# Substitutions in a minibinder against an HxlR-type helix-turn-helix protein

The target was an HTH hxlR-type domain-containing protein from Prevotellaceae.

Target sequence: MVVDPQFPTCPIRNVLSRLCGLDALWVILVLAERVSGSMEQLCWGIVGMKHQQVVSAVRILMEDHLVEKSSGVYRLSPLGQSVLPYVKELVGWCEMQTKC

Starting minibinder: QSVREIIREVLAGASDLSEEDKEDFADFALIEGRRMARILLAQQGVEDFDEEEENPEQVSMVAPALREYISLLLRFFKFLVKWFRQ

Modelled complex:
Amino acid sequence: MVVDPQFPTCPIRNVLSRLCGLDALWVILVLAERVSGSMEQLCWGIVGMKHQQVVSAVRILMEDHLVEKSSGVYRLSPLGQSVLPYVKELVGWCEMQTKC
Amino acid sequence: QSVREIIREVLAGASDLSEEDKEDFADFALIEGRRMARILLAQQGVEDFDEEEENPEQVSMVAPALREYISLLLRFFKFLVKWFRQ
């Protein structure tokens, strides 16, 4: 299977690129707060994202090893859990820049 | 100042990365740093920033915030290198 053509052989750049995207960041934060959720729970639980955006973000996060699925329920993978401190630092930095 | 110069300054303190990893990070950080510079400048009302032909005076306006951002990306990059190569 062809991986992302821009970064086909570098999972490090793929993960960095995903975490710089807002859709993926929001899904990660919701899963961190709720521990897990079905696709339906995520789609209805994320205000401000269309359901298709949620579906697409979850799929990409699974391809990048940040989210995993078991018995119809999605949760952060061990890598996804491990990057939470950096995600939170990024969000904090963004909030400081946008408080004007 | 330029985004590439800011990246070079951030990488100057990263003696724990190989030269190949520094180049890999720099390539990513240049594109991402220019994208973030545009966003930061737009928040200050500057909407004519050209990511491909940087204006050094414009970059200087956001350099402190941009340096913080790039430093955070570097710490994240180091973590991912350890995760995928350990």
């Amino acid at each position: 299977m062809v991986v992302d053509p821009q970064f086909p052989t570098c999972p490090i750049r793929n993960v960095l690129s995903r975490l710089c995207g807002l859709d993926a960041l929001w899904v990660i934060l919701v899963l961190a707060e709720r521990v897990s959720g079905s696709m339906e729970q995520l789609c209805w639980g994320i205000v401000g994202m269309k359901h298709q955006q949620v579906v697409s973000a979850v799929r990409i996060l699974m391809e990048d090893h940040l989210v995993e699925k078991s018995s119809g329920v999605y949760r952060l993978s061990p890598l996804g859990q491990s990057v939470l401190p950096y995600v939170k630092e990024l969000v904090g930095w963004c909030e400081m820049q946008t408080k004007c | 100042q330029s985004v590439r110069e800011i990246i070079r300054e951030v990488l100057a303190g990263a003696s724990d990365l190989s030269e190949e990893d520094k180049e890999d990070f720099a390539d990513f950080a240049l594109i991402e740093g220019r994208r973030m510079a545009r966003i930061l400048l737009a928040q200050q009302g500057v909407e004519d920033f050209d990511e491909e032909e940087e204006n050094p005076e414009q970059v200087s306006m956001v350099a402190p915030a941009l340096r913080e951002y790039i430093s955070l990306l570097l710490r994240f990059f180091k973590f991912l290198v350890k995760w995928f190569r350990q």

All structures and binding outcomes described here were predicted by computation, not measured.

1. Checked in silico, D27E+F79H looked like an upgrade on the starting design. In the binder's second helix, Glu27 kept the salt bridge that Asp27 had made with the target's Arg13. In the third helix, Phe79 had rested against the target's Ser82, Val83 and Tyr86. His79 gave up Val83 but added hydrogen bonds to Ser82, including its backbone. A ring that can also hydrogen-bond plausibly suited this partly polar spot, although the substitutions were not tested separately. Both were kept, and this mutant became the reference, the best design so far.

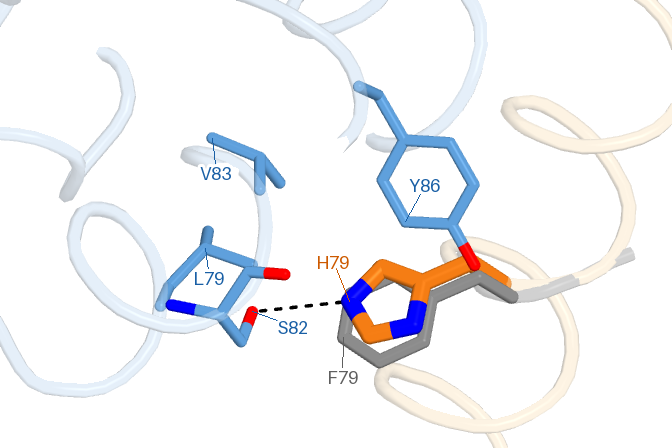
F79H beside target Leu79, Ser82, Val83 and Tyr86, with the old side chain in gray, the new one in orange and target residues in blue. Only one of the repeated predictions is pictured each time, with dashes for its possible hydrogen bonds; the text follows the consensus of the predictions, so the two can differ.

2. With D24P+E27Q, predicted binding came out about equal to that of the reference. In the second helix, Asp24 had only grazed the target's Arg13, and Pro24 made no lasting contact. Neutral Gln27 lost the salt bridge to the same arginine. Salt bridges exposed to water often contribute little, which may explain the tolerance. The reference was unchanged.

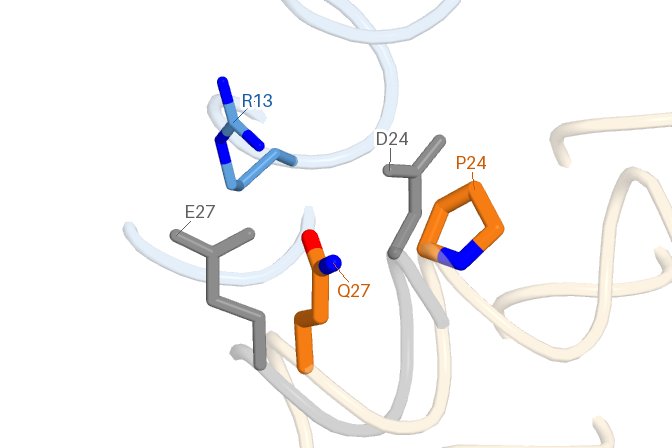
D24P and E27Q near target Arg13.

3. After E32D+F77L, the modelled complex held together about as well as before. Shortening Glu32 in the second helix left only a faint contact with the target's Cys20. In the third helix, Phe77 had lain against the target's Ile12 and Leu16, whereas Leu77 just brushed Ile12. Neither original contact appeared essential, and neither substitution was kept.

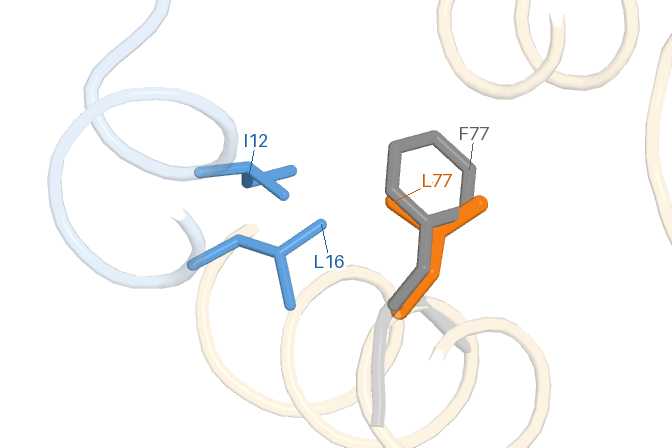
F77L with target Ile12 and Leu16.

4. Carrying F28T+F76W, the minibinder was predicted to bind more weakly than the reference. Thr28, in the second helix, still met the target's Leu16 and Ser17. Phe76, in the third, had sat among the target's Leu16, Leu19, Val83 and Tyr86. Trp76 lost Val83, reached Val87 and Leu90, and hydrogen-bonded to the Tyr86 backbone. Binder residues 24, 25 and 32 gained contacts, but Ala65 lost its backbone hydrogen bond to the target's Trp93. The bulky indole may have shifted the helix, or threonine may have covered its site less well than phenylalanine. Despite the new contacts, the mutant was dropped.

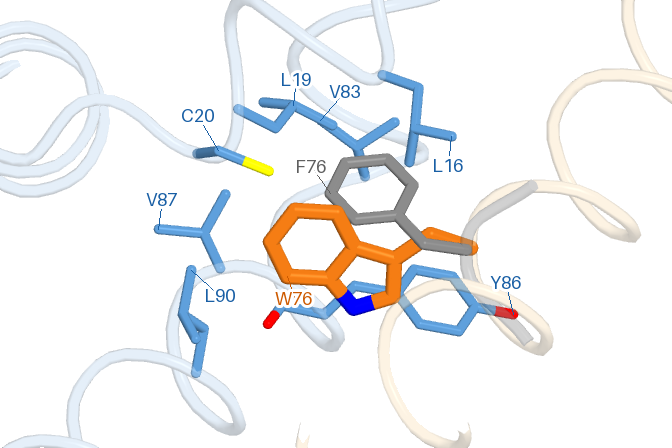
F76W among target Leu16, Leu19, Cys20, Val83, Tyr86, Val87 and Leu90.

5. As a result of L80S+F84L, predicted affinity fell sharply. Near the end of the third helix, Leu80 had covered the target's Ile12, Val15 and Leu16, while Phe84 had covered Pro11, Ile12, Val15 and Leu79. Small, polar Ser80 hardly reached Ile12 and Val15, and Leu84 retained only Ile12. Uncovering this hydrophobic patch probably cost far more than a new contact between binder Arg75 and target Tyr86 could repay. The reference stayed.

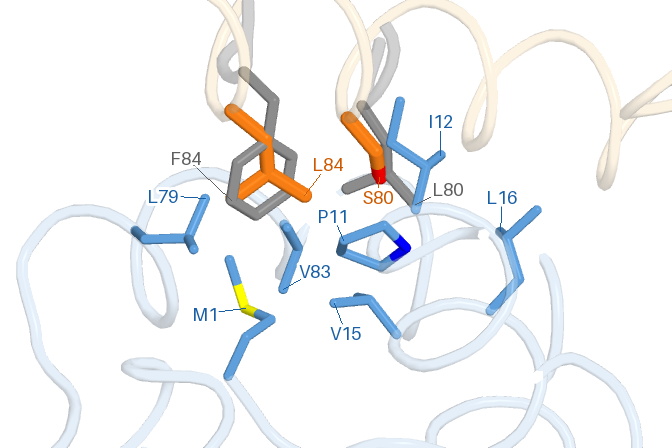
L80S and F84L with target Met1, Pro11, Ile12, Val15, Leu16, Leu79 and Val83.

6. In silico, H79F+L80G looked like a major downgrade. Restoring Phe79 traded the hydrogen bonds to the target's Ser82 for contacts with its Leu79 and Val83. Gly80, with no side chain, kept only a trace of the contact with the target's Ile12. Binder Phe28 and Arg75 gained contacts, but Trp83 and Phe84 slipped off the target's Pro78 and Pro11, respectively. Glycine also tends to destabilize helices. Together with mutant 5, this suggested a need for hydrophobic bulk at position 80, though neither mutant changed it alone. The pair was discarded.

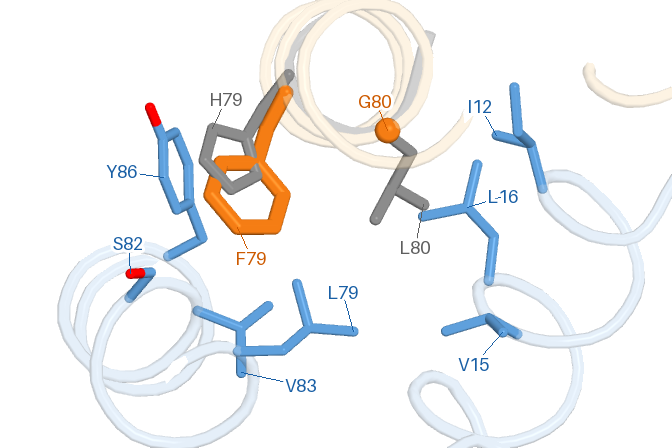
H79F and L80G with target Ile12, Val15, Leu16, Leu79, Ser82, Val83 and Tyr86.

7. With R35Y+E68Q, computed binding was roughly level with the reference. Arg35, in the second helix, had hydrogen-bonded to the backbone of the target's Cys20, while Tyr35 found no stable partner. In the third helix, Gln68 skimmed the target's Trp93 and Gln97 just as Glu68 had. Both positions seemed peripheral, and the reference was retained.

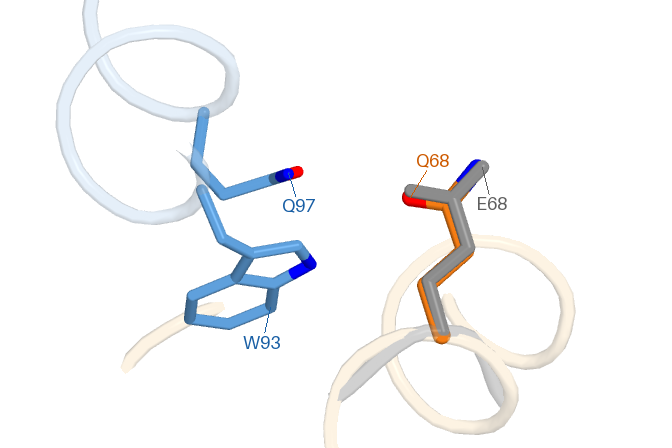
E68Q near target Trp93 and Gln97.

8. Owing to L72K+H79I, the predicted complex weakened greatly, and the binder could no longer be placed reliably. In the reference, Leu72 of the third helix had lain against the target's Glu89 and Leu90, and His79 had hydrogen-bonded to Ser82. Lysine would bring a charge next to the target's hydrophobic Leu90, and isoleucine has no side-chain group for hydrogen bonding. Either could have contributed, but there were no trustworthy new contacts to inspect. Neither was carried forward.

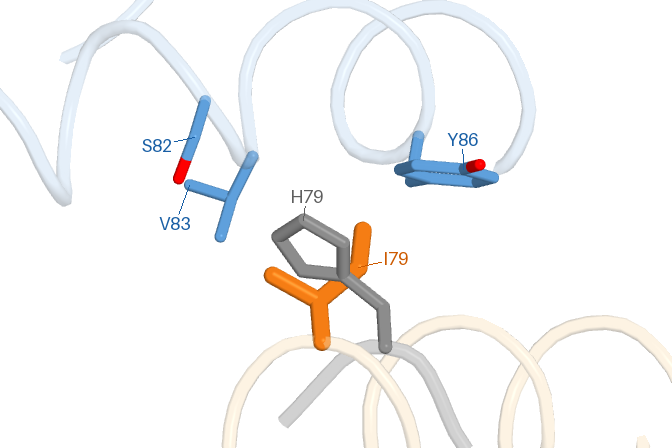
H79I with target Ser82, Val83 and Tyr86.

9. Carrying E68Y+W83L, the minibinder was expected to bind far more weakly than the reference. Tyr68 made more contact than the glutamate had, hydrogen-bonding to the target's Glu89 and leaning on Trp93. Further along the third helix, Trp83 had spanned the target's Pro78, Leu79 and Ser82, but Leu83 reached only Leu79. Binder Phe28 and Arg85 gained contacts, while Ala65 lost its bond to the target's Trp93 and Phe84 left Pro11. Losing the broad indole was one likely cost, and Tyr68 may also have disturbed the fit around Trp93. The mutant was set aside.

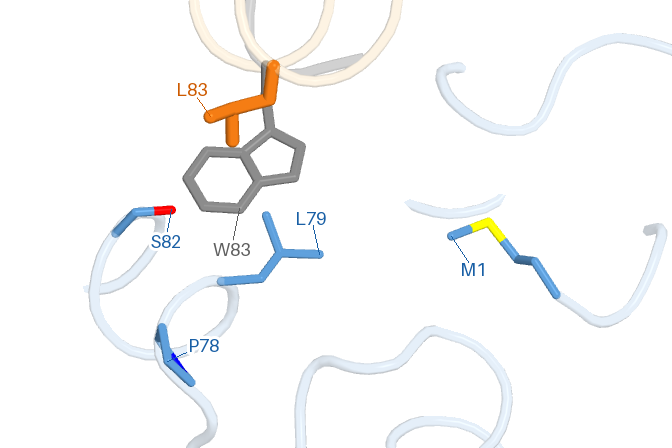
W83L with target Met1, Pro78, Leu79 and Ser82.

10. Following Y69Q+R75D, predicted affinity dropped steeply, and no dependable binding arrangement emerged. Both positions lay in the third helix, where Tyr69 had nestled against the target's Leu90 and Trp93 and Arg75 had formed a salt bridge with Glu89. Glutamine removed an aromatic ring from a hydrophobic site, and aspartate would face a like charge. Both were plausible causes, and the reference stood.

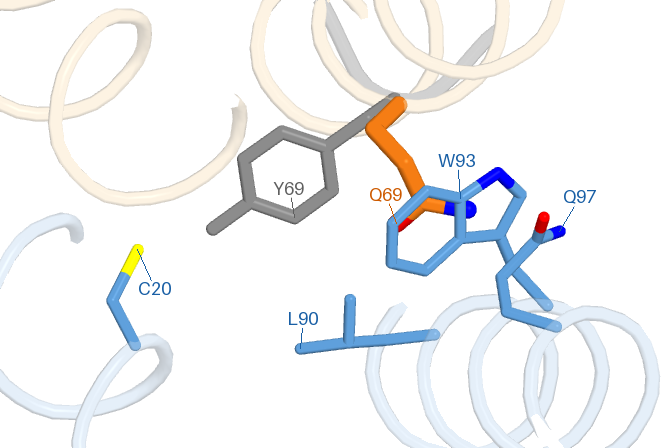
Y69Q, with the mutant overlaid on the reference pose, near target Cys20, Leu90, Trp93 and Gln97.

11. Checked computationally, V81N+W83G looked like a downgrade. Asn81 preserved the contact that Val81 had made with the target's Ile12. Gly83 lost the tryptophan's reach to the target's Pro78 and Ser82 and scarcely met Leu79. As in mutant 9, binder Phe84 left the target's Pro11 and Phe28 gained Arg13, again suggesting that Trp83 helped seat the end of the helix. Yet this mutant suffered less despite the smaller residue, hinting that E68Y had contributed to the earlier loss. It was not kept.

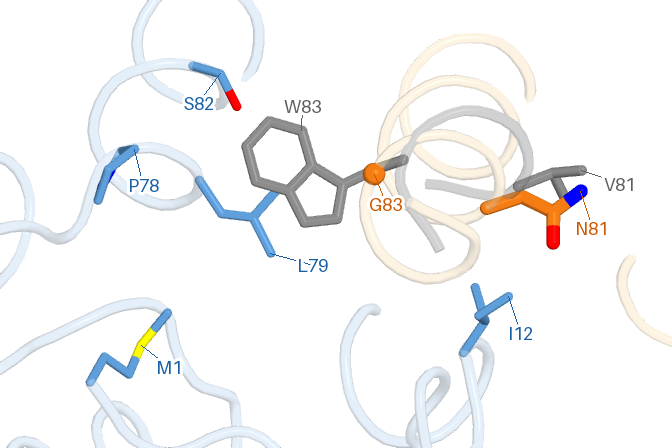
V81N and W83G with target Met1, Ile12, Pro78, Leu79 and Ser82.

12. With R75K+H79K, modelled binding came out weaker than for the reference. Lys75 maintained the salt bridge to the target's Glu89 and added contact with Tyr86. Lys79 still lay along the target's Ser82 and Tyr86 but lacked the histidine's hydrogen bonds to Ser82. Those bonds were the clearest loss, supporting a preference for histidine without proving it. The reference kept Arg75 and His79.

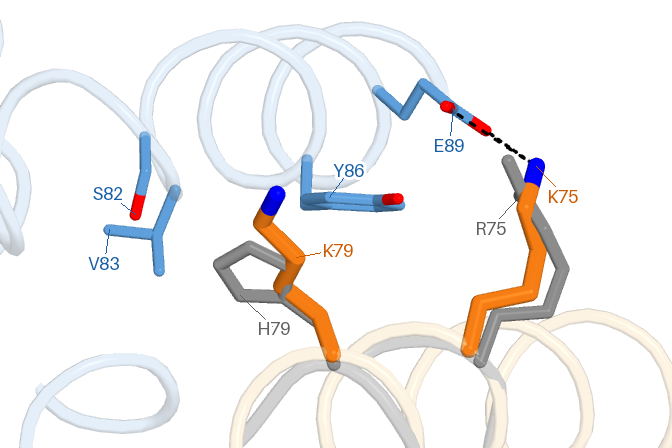
R75K and H79K with target Ser82, Val83, Tyr86 and Glu89.

13. After F28Y+F77Y, the computed complex remained about as stable as before. Each binder ring gained a hydroxyl. Tyr28 kept the target's Leu16 and exchanged Ser17 for Arg13, while Tyr77 kept Ile12 and let go of Leu16. Binder Asp24 also gained a backbone hydrogen bond to the target's Arg13. These sites apparently had room for a polar tip, but with no net benefit the reference was unchanged.

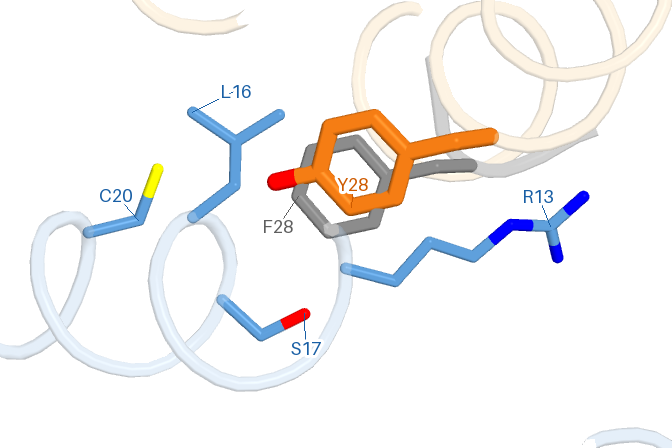
F28Y with target Arg13, Leu16, Ser17 and Cys20.

14. Carrying E27R+R75M, the minibinder was predicted to bind much like the reference. Arg27 replaced a salt bridge with a positive charge close to the target's Arg13. Met75 gave up the bridge to the target's Glu89 and settled against Tyr86. Neither bridge therefore seemed essential, in agreement with mutant 2 at position 27, although the methionine's contact may have offered some compensation. Neither substitution was adopted.

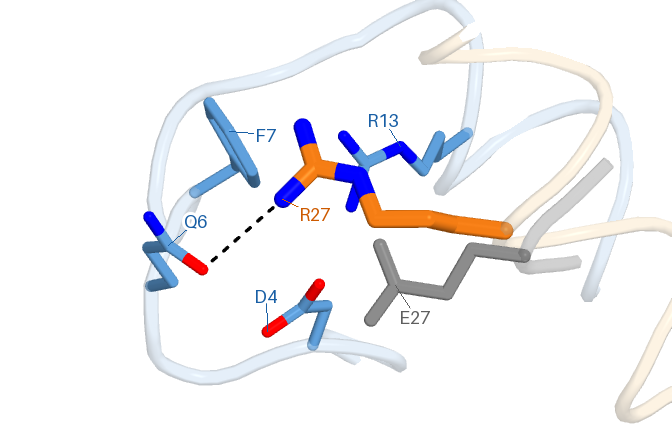
E27R near target Asp4, Gln6, Phe7 and Arg13.

15. As a result of I7T+F76L, predicted affinity increased. Position 7, in the first helix, made no persistent target contact with either side chain. Leu76 reached the same target residues as Phe76, namely Leu16, Leu19, Val83 and Tyr86. Meanwhile, binder Phe28 and Leu73 gained contact with the target's Cys20, and Arg75 with Tyr86. The smaller leucine may have let the helices settle closer, which would fit the weaker prediction for the mutant containing Trp76. An indirect effect of Thr7 could not be excluded. Both substitutions entered the new reference.

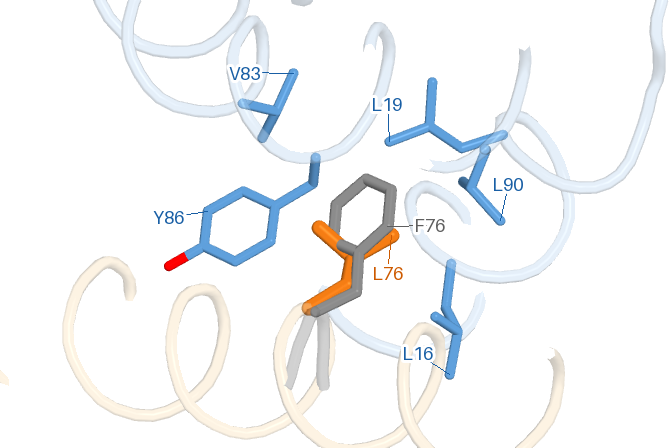
F76L among target Leu16, Leu19, Val83, Tyr86 and Leu90.

16. Tested in silico, I31V+Y69D looked like a severe downgrade from the new reference, with no credible docked position. Ile31, in the second helix, had made no regular target contact, though trimming it could have affected the binder's own fold. Aspartate at position 69 replaced the ring against the target's Leu90 and Trp93 with a short, charged group. Mutant 10 had also lost both this tyrosine and its pose, making Tyr69 the likelier explanation. The mutant was rejected.

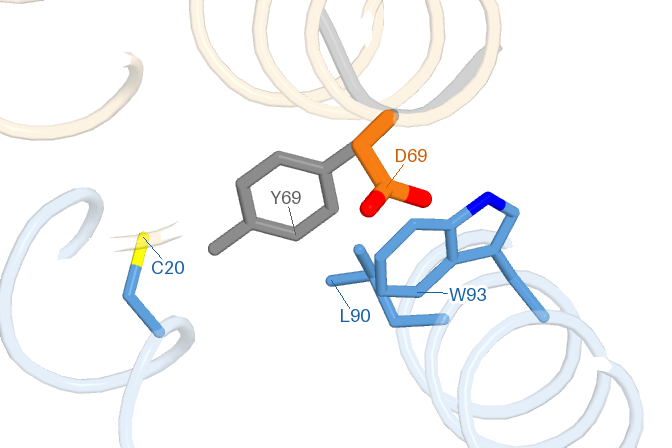
Y69D, with the mutant overlaid on the reference pose, near target Cys20, Leu90 and Trp93.

The best design overall was mutant 15, carrying I7T+D27E+F76L+F79H. It was predicted to bind far better than the starting design, with a confidently modelled interface.

Final minibinder: QSVREITREVLAGASDLSEEDKEDFAEFALIEGRRMARILLAQQGVEDFDEEEENPEQVSMVAPALREYISLLLRLFKHLVKWFRQ

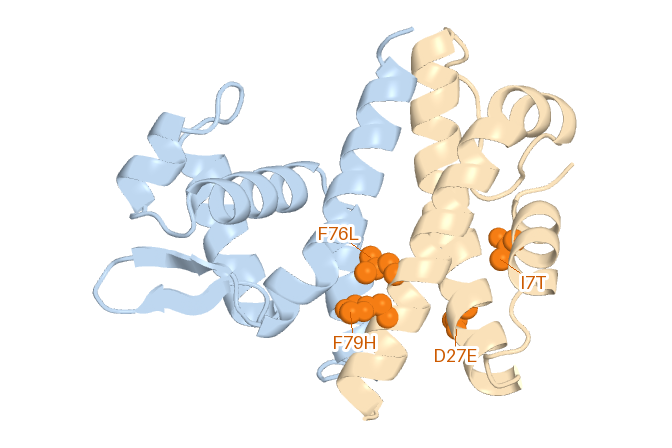
The final complex, with the target in pale blue, the binder in pale orange and side chains that differ from the start as orange spheres.

Against this target, the predictions favored a largely hydrophobic face along the binder's third helix. At one end, aromatic Tyr69 and aliphatic Leu72 covered the region around the target's Leu90 and Trp93. In the middle, medium-sized Leu76 fitted among the target's Leu16, Leu19, Val83 and Tyr86, while His79 offered a ring that could hydrogen-bond to Ser82. At the other end, bulky Leu80, Trp83 and Phe84 covered the target's Pro11, Ile12, Val15, Pro78 and Leu79. Binder positions 24, 27, 32, 35 and 77 were more forgiving, and the salt bridges appeared dispensable.

Because every substitution was tested in a pair, these preferences remained inferences. The predictions argued against polar or charged replacements at binder positions 69 and 72, tryptophan at 76, losing the histidine at 79, and smaller side chains at 80, 83 and 84.